Designing a nanobody against a T9SS sorting domain

The site posed a mixed chemical problem: a binder had to cover hydrophobic and aromatic side chains on a set of strands while accommodating the lysines and arginines around them. The target was a T9SS type A sorting domain-containing protein from a candidate division WOR-3 bacterium. All structures and binding effects described here came from computational prediction, and none was measured at the bench.

Target sequence: MGSDIGIEQTPEPTMAGALRLVIYPNPFGNHLEIKFQIPEQGVASSQKSVVSLKIYDATGRLVRCLALDAKRLAPVVWDGTDDSGRKLPAGIYFIRVESDEFKETEKVILLR

Starting nanobody: QVQLQESGGGLVQAGGSLRLSCAASGQTSSIDDMGWFRQAPGKEREFVALIDWSKGSTYYADSVQGRFTISRDNAETTVYLQMNSLKPEDTAVYYCAAIVDDEDSPPGFYIYWGQGTQVTVSS

Predicted starting complex, target first:
């Protein structure tokens, strides 16, 4: 029953919660770019490198889903289309980026 | 839990004006945004206008830009939609929405909806 004491070595888990999304432009009409800002030492080396990027509409319906390589989180461009390439209507969308170690949601506004 | 009560809908001739109101009650301190959506018969619910509750920034669908104005009253947690230069194409049920951050589970938000108020614009 030593789970309470001495386990609090502390610094490691907080780095996983530091992922930030930089999304530009917002609002957008044609394309937006999603950039990832992560702590310098926050990326796991090889295992559990999958990061999901999901986009939901205002009713909570999933409209776009991507799997990303956490080792090389290159910027993602979204053109306001769903997984089938169909144009989505103007409105509010939520971009959620998630892995075992972090989660972050940003609101974006599509204007047409 | 947030409850939304809408008012102000009705019948108006093209070129006319209406003002919609939506009062929020309940756990209103958690609201990030409030706004309006609309749904015409046979169509999906579509975005009309949004106001960021903390910053006051406003956003409009292109089809209503310049004709509609969203505004707020922070003291009563109430949002308004002033609709000018109305067109028959604006005929729809208008729904108030309140967006609440829900960080515990995907997608990271929850949206409360009002019951809707009918706006009918005759030619």
């Amino acid at each position: 029953m030593g789970s309470d004491i001495g386990i609090e070595q502390t610094p490691e888990p907080t780095m996983a919660g530091a992922l930030r999304l930089v999304i530009y432009p917002n609002p957008f009409g044609n394309h937006l770019e999603i950039k990832f800002q992560i702590p310098e030492q926050g990326v796991a080396s090889s295992q559990k490198s999958v990061v999901s990027l999901k986009i939901y509409d205002a009713t909570g319906r999933l409209v776009r889903c991507l799997a990303l390589d956490a080792k090389r989180l290159a910027p993602v461009v979204w053109d306001g289309t769903d997984d089938s390439g169909r144009k989505l209507p103007a409105g509010i969308y939520f971009i959620r980026v998630e892995s075992d170690e972090f989660k972050e949601t940003e609101k974006v506004i599509l204007l047409r | 839990q947030v409850q939304l009560q809408e008012s102000g809908g009705g019948l108006v001739q093209a070129g006319g004006s209406l003002r919609l109101s939506c009062a929020a009650s309940g756990q209103t301190s958690s609201i990030d945004d409030m706004g309006w959506f609309r749904q015409a018969p046979g169509k999906e619910r579509e975005f009309v206008a949004l106001i960021d509750w903390s910053k006051g920034s406003t956003y409009y669908a292109d089809s209503v830009q310049g004709r509609f104005t969203i505004s707020r009253d922070n003291a009563e947690t109430t949002v308004y939609l002033q609709m000018n230069s109305l067109k028959p194409e604006d005929t729809a049920v208008y729904y108030c929405a309140a967006i609440v951050d829900d960080e515990d589970s995907p997608p990271g938000f929850y949206i409360y909806w009002g019951q809707g108020t009918q706006v009918t614009v005759s030619s």

Numbering runs sequentially along each chain, not by an antibody scheme. Residues belong to the nanobody unless marked as the target's.

In the starting model, framework F37 and F47, CDR2 L50 and CDR3 I99 covered the patch around target G91, I92 and F94. CDR3 P107 and F109 met target Y56, and CDR2 Y59 lay against target P27 and I109. Salt bridges joined CDR1 D33 to target K107 and framework E44 to target R61. This design was the first incumbent, the running best on which each round was built.

Round 1 combined D33F in CDR1 with E103D and D104F in CDR3, and ranked far lower. The model could no longer place the nanobody reliably. D33 had paired with target K107, whereas E103 and D104 had only grazed the target. Losing the salt bridge was a plausible cause, though the three mutations could not be separated.

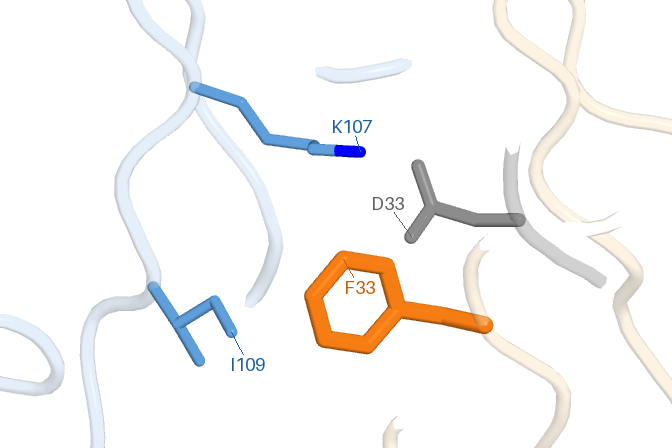
D33F beside target K107 and I109, with the old side chain gray, the new one orange and target residues blue. In every panel, a dashed line is a polar contact in that particular model; some don't hold up in repeat predictions, and the text doesn't count them.

Round 2 tried L50M in CDR2 and left predicted binding essentially unchanged. Methionine rested on target I92 as leucine had, suggesting that either flexible hydrophobic side chain could serve. The incumbent stayed.

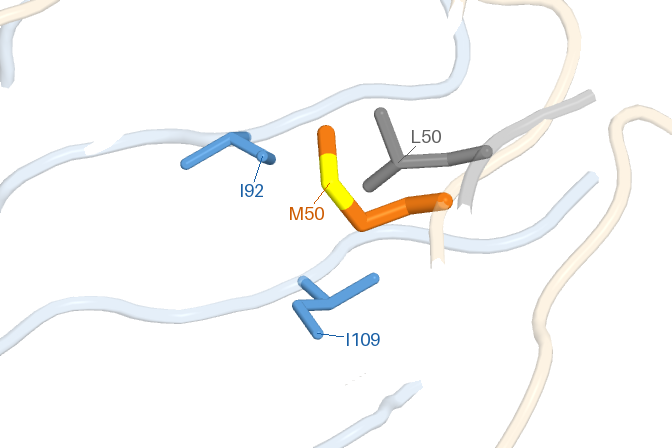
L50M with target I92 and I109.

Round 3 made Y59Q, I99L and P107S, which together were predicted to weaken binding. Q59 kept target P27 but lost target I109, while L99 added contact with target K107 and S107 with target F94. The nanobody shifted, giving up the E44 salt bridge and the F37 contact with target A58. The new packing apparently did not repay those losses.

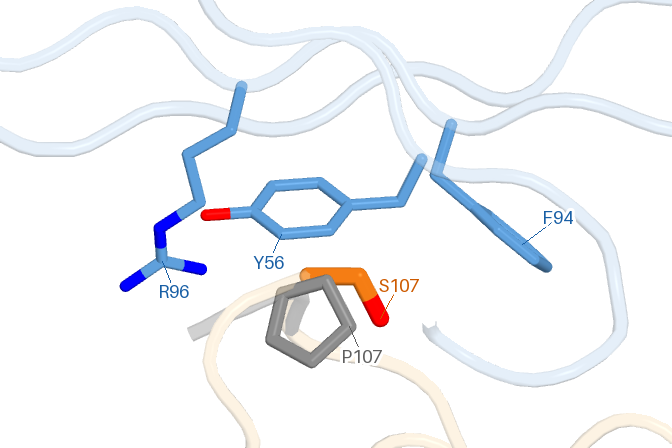
P107S with target Y56, F94 and R96.

Round 4 paired D33S with E103D and ranked higher, becoming the incumbent. S33 hydrogen-bonded to target K107 in place of the salt bridge, D103 had no stable contact, and P107 lost its backbone hydrogen bond to target T105. These changes did not obviously explain the gain. In this model, however, D32 and D52 both formed salt bridges with target K107, so a third carboxylate may have been unnecessary.

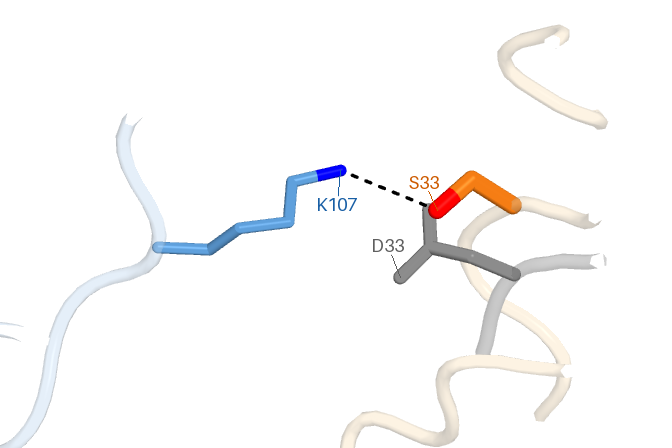
D33S with target K107.

Round 5 made D32Y alone in CDR1 and was predicted to bind far worse. No dependable docking remained. Tyrosine removed a charge partner of target K107, suggesting that this aspartate was harder to spare than its neighbor had been.

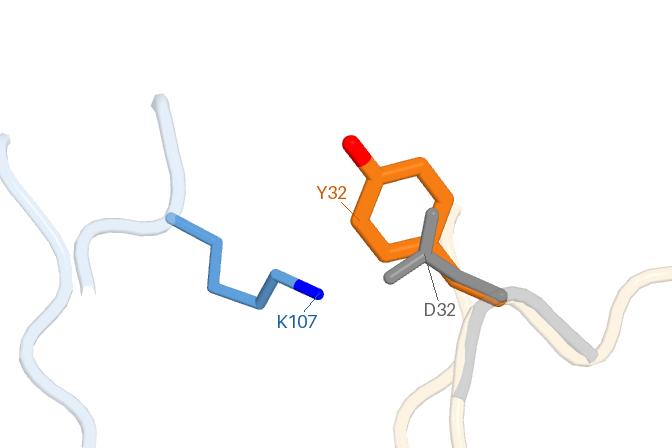
D32Y overlaid on the earlier design's pose, with target K107.

Round 6 brought D32N and CDR3 I111A, and was expected to hurt binding. N32 held target K107 through a hydrogen bond instead of a salt bridge, and S33 lost its own bond to that lysine. I111 had covered target A58 and F94, but alanine only brushed A58. Either the lost charge or the lost packing could have been responsible.

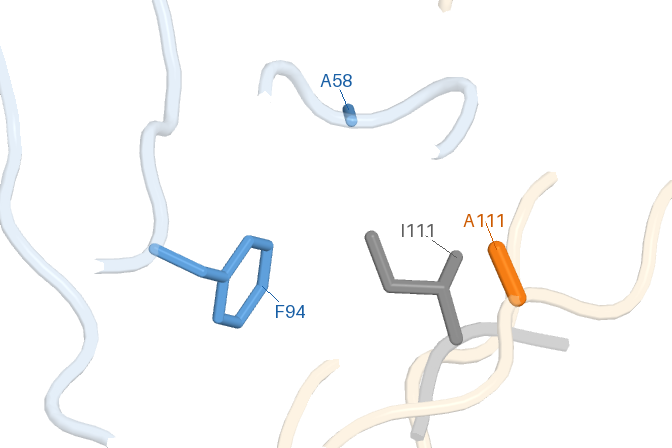
I111A with target A58 and F94.

Round 7, with S33F, L50R and F109L, ranked far below the incumbent. The complex had no well-defined arrangement. Arginine put a positive charge where L50 had touched target I92 and I109, close to target K107. The other mutations removed the S33 hydrogen bond and a ring that had spanned target F94 and T105 through K107. Any of these could have contributed.

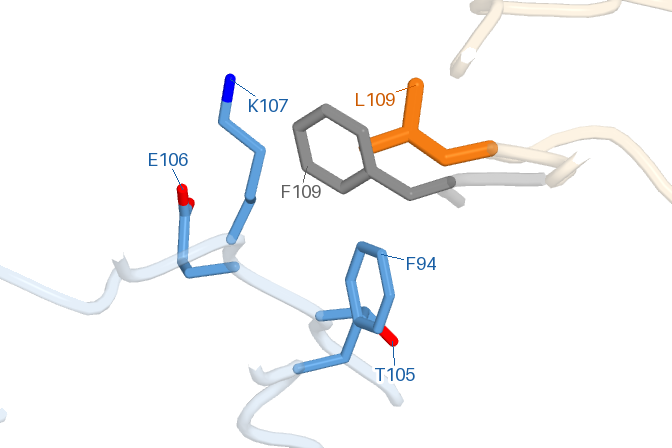
F109L overlaid on the earlier design's pose, with target F94, T105, E106 and K107.

Round 8 introduced S33R and Y59W, and was predicted to impair binding severely. The model settled on no trustworthy placement. Arginine may have repelled target K107, and tryptophan may have been too large for the spot Y59 occupied against target P27, I109 and L111.

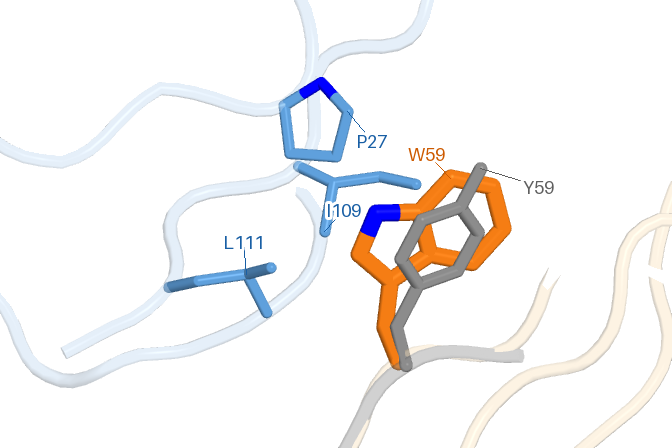
Y59W overlaid on the earlier design's pose, with target P27, I109 and L111.

Round 9 tested S33M, which ranked about level with the incumbent. Methionine lay against target K107 instead of hydrogen-bonding to it, and the D52 salt bridge disappeared, while P106 and P107 gained contacts with target R96 and Y56, respectively. Position 33 thus seemed to need neither a polar nor a small side chain. S33 was retained.

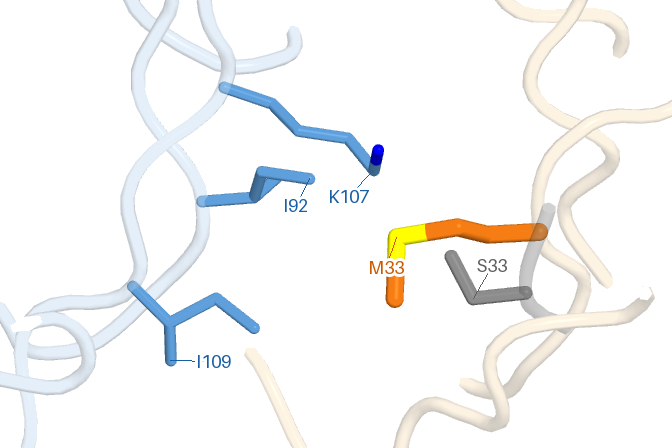
S33M with target I92, K107 and I109.

Round 10 changed two CDR2 residues, D52N and Y59M, and predicted binding weakened sharply. The docking became uncertain. The pair removed both a carboxylate facing target K107 and the ring over target P27, I109 and L111. Since round 9 had tolerated losing the D52 bridge, that loss alone was not a clear explanation.

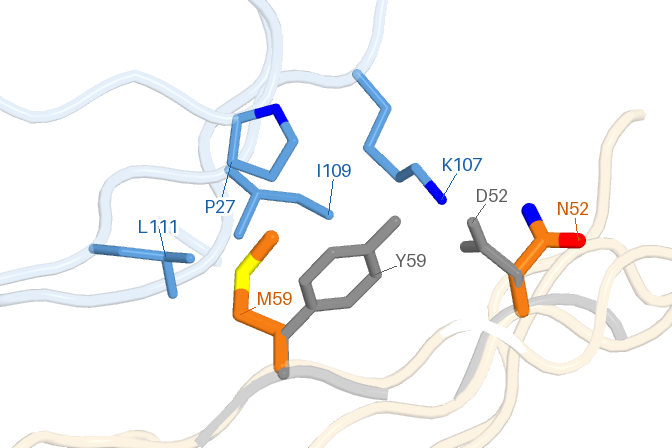
Y59M and D52N overlaid on the earlier design's pose, with target P27, K107, I109 and L111.

Round 11 combined Y59W, I99S and I111E, and ranked much lower. No credible complex emerged. Both isoleucines had touched target F94, and serine and glutamate would be expected to cover that ring poorly, although the tryptophan at 59 could also have been responsible.

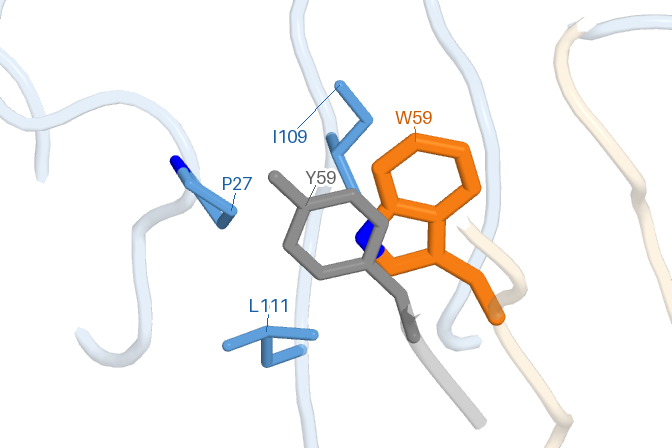
Y59W with target P27, I109 and L111.

In round 12, S33T, L50Y and I99L were expected to hurt binding greatly. The nanobody's position was left unresolved. L50 and I99 had both contacted target I92, and a rigid tyrosine at 50 may have crowded a space that accepted leucine or methionine. None of the three mutations was isolated.

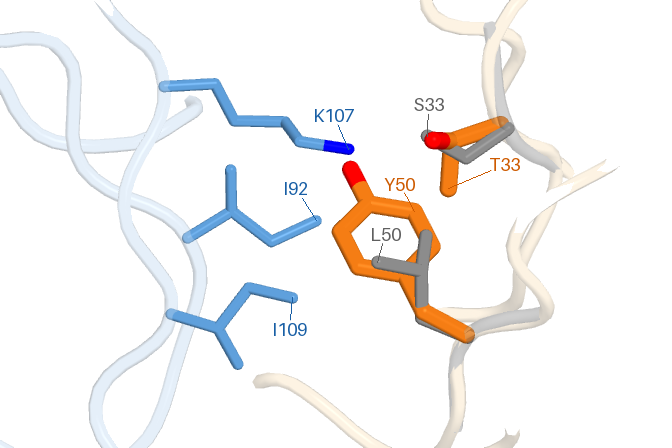
L50Y and S33T overlaid on the earlier design's pose, with target I92, K107 and I109.

Round 13 made two conservative mutations, D32E and Y59F, and was predicted to bind much worse. E32 kept the salt bridge to target K107, and F59 kept target P27 and I109 but lost target L111. The nanobody moved, and L50 came off target I109. These modest changes did not explain so large a drop, though the acid's length or the tyrosine hydroxyl may have mattered.

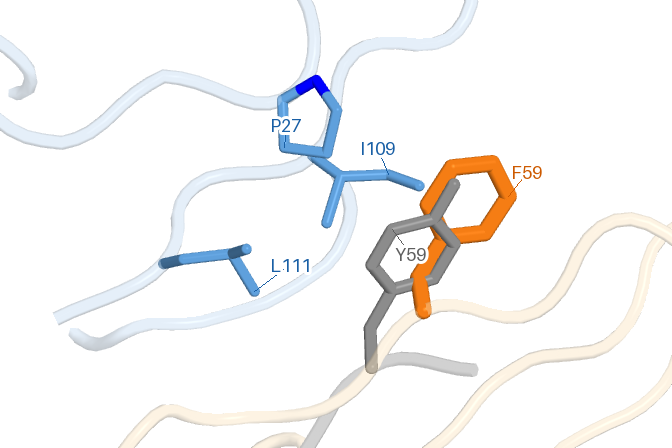
Y59F with target P27, I109 and L111.

Round 14 tried Y59L with I99F, and the design ranked far lower. Its binding mode could not be established. Leucine offered less flat surface to target P27, I109 and L111, while phenylalanine added bulk where I99 had fitted against target I92, F94 and K107. Either might have spoiled the fit.

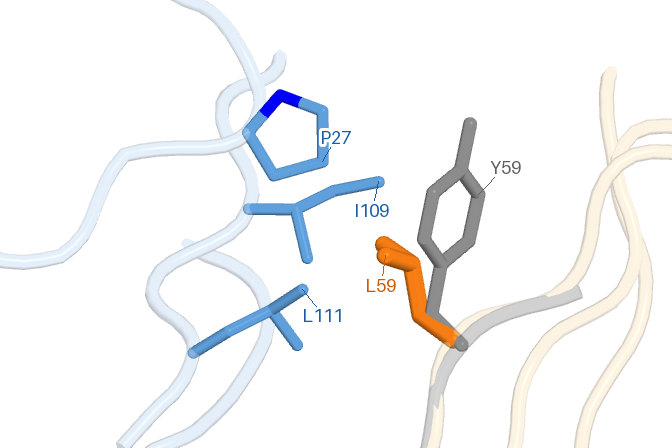
Y59L overlaid on the earlier design's pose, with target P27, I109 and L111.

Round 15 made the single mutation D32I, predicted to impair binding heavily. The model found no convincing placement. Like tyrosine, isoleucine could not pair with the charge of target K107, which strengthened the inference that this position needed its aspartate.

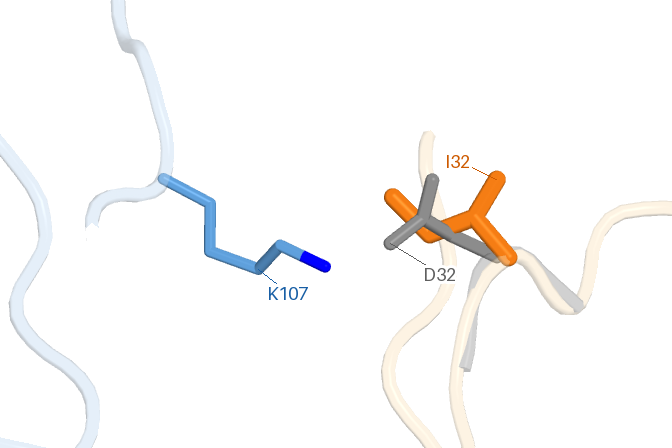
D32I overlaid on the earlier design's pose, with target K107.

Round 16 made I111V, which was predicted to strengthen binding and became the incumbent. Valine, one carbon shorter, kept target F94 and let go of target A58. Contacts alone did not explain the benefit. Perhaps valine fitted more easily while still reaching the ring, which the alanine of round 6 had not.

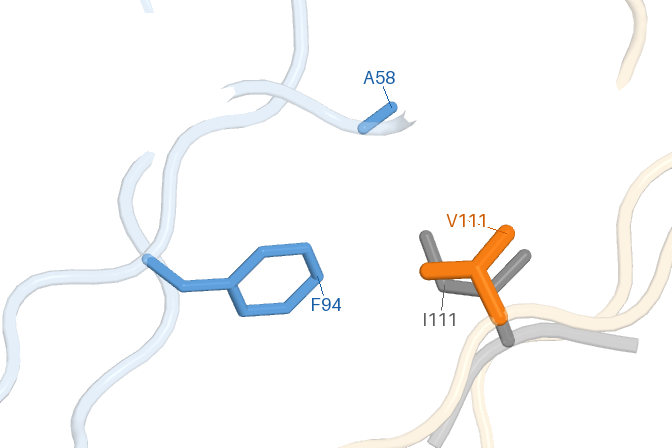
I111V with target A58 and F94.

Round 17 replaced two CDR3 prolines, through P106D and P107S, with no appreciable change in rank. Position 106 skimmed target K103 before and after, and position 107 traded a faint touch on target T105 for one on target R96. The nanobody shifted, but these marginal contacts seemed to count for little. The prolines stayed.

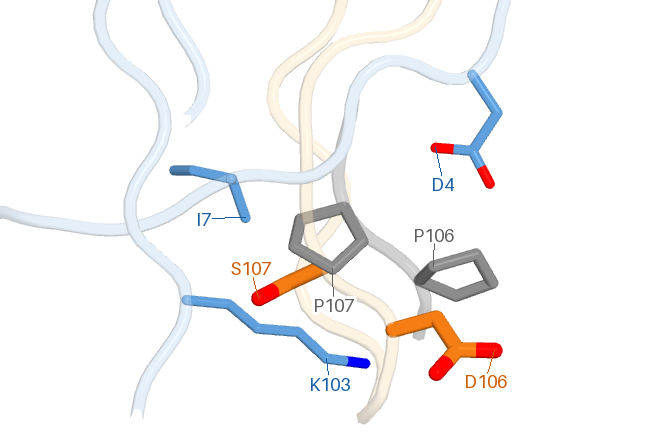
P107S and P106D with target D4, I7 and K103.

Round 18 introduced D101I, S105A and Y110R in CDR3, and was predicted to improve binding, making it the incumbent. None of the old side chains had held a lasting contact, and among the new ones only I101 did, against target F94. As the nanobody shifted, F37 gained target I92 and D103 formed a backbone hydrogen bond to target R96, while I99 left target I92 and Y59 left target L111. Extra hydrophobic cover on target F94 was a reasonable explanation, but I101 was never tested alone.

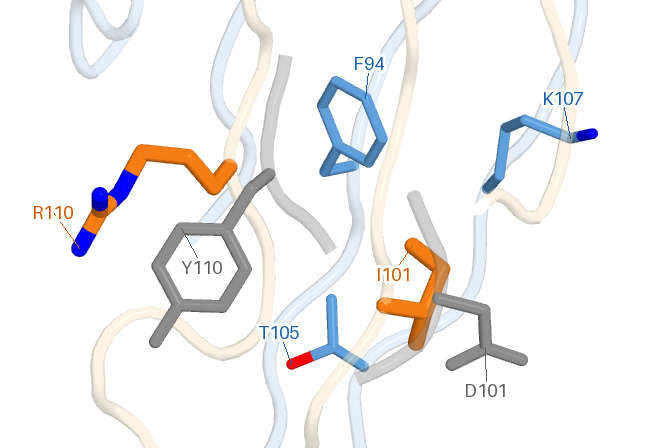
D101I and Y110R with target F94, T105 and K107.

The round 18 design was the best overall. It carried D33S, D101I, E103D, S105A, Y110R and I111V, ranked far above the start, and had a confidently predicted interface.

Final nanobody: QVQLQESGGGLVQAGGSLRLSCAASGQTSSIDSMGWFRQAPGKEREFVALIDWSKGSTYYADSVQGRFTISRDNAETTVYLQMNSLKPEDTAVYYCAAIVIDDDAPPGFRVYWGQGTQVTVSS

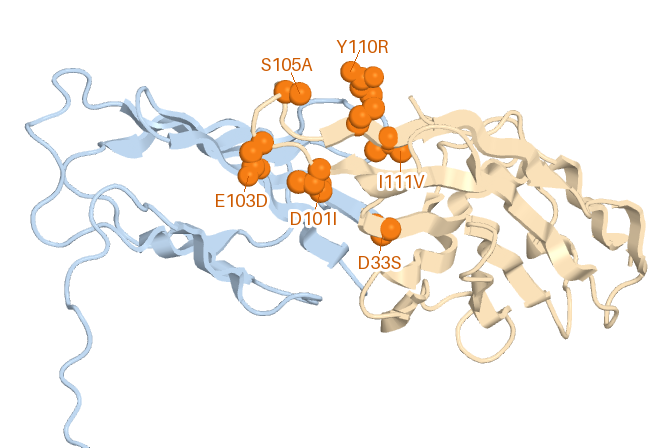
The final complex, with the target pale blue, the nanobody pale orange and side chains differing from the start as orange spheres.

Overall, the predictions favored hydrophobic cover of target I92 and F94, bordered by complementary charges. F37, F47 and L50 covered target I92, with methionine tolerated at 50. Aliphatic I99, I101 and V111 joined aromatic F109 on target F94, and F109 and P107 also met target Y56. Target K107 was best served by aspartate at 32 and a neutral serine or methionine at 33, while E44 paired with target R61. Tyrosine was the safest choice at 59, over target P27 and I109: every replacement ranked lower, though always alongside other mutations. The clearest thing to avoid was a hydrophobic replacement for D32. With less certainty, the predictions also disfavored positive charge near target K107, rings at 33, 50 or 99, and polar or very small side chains at 99 and 111.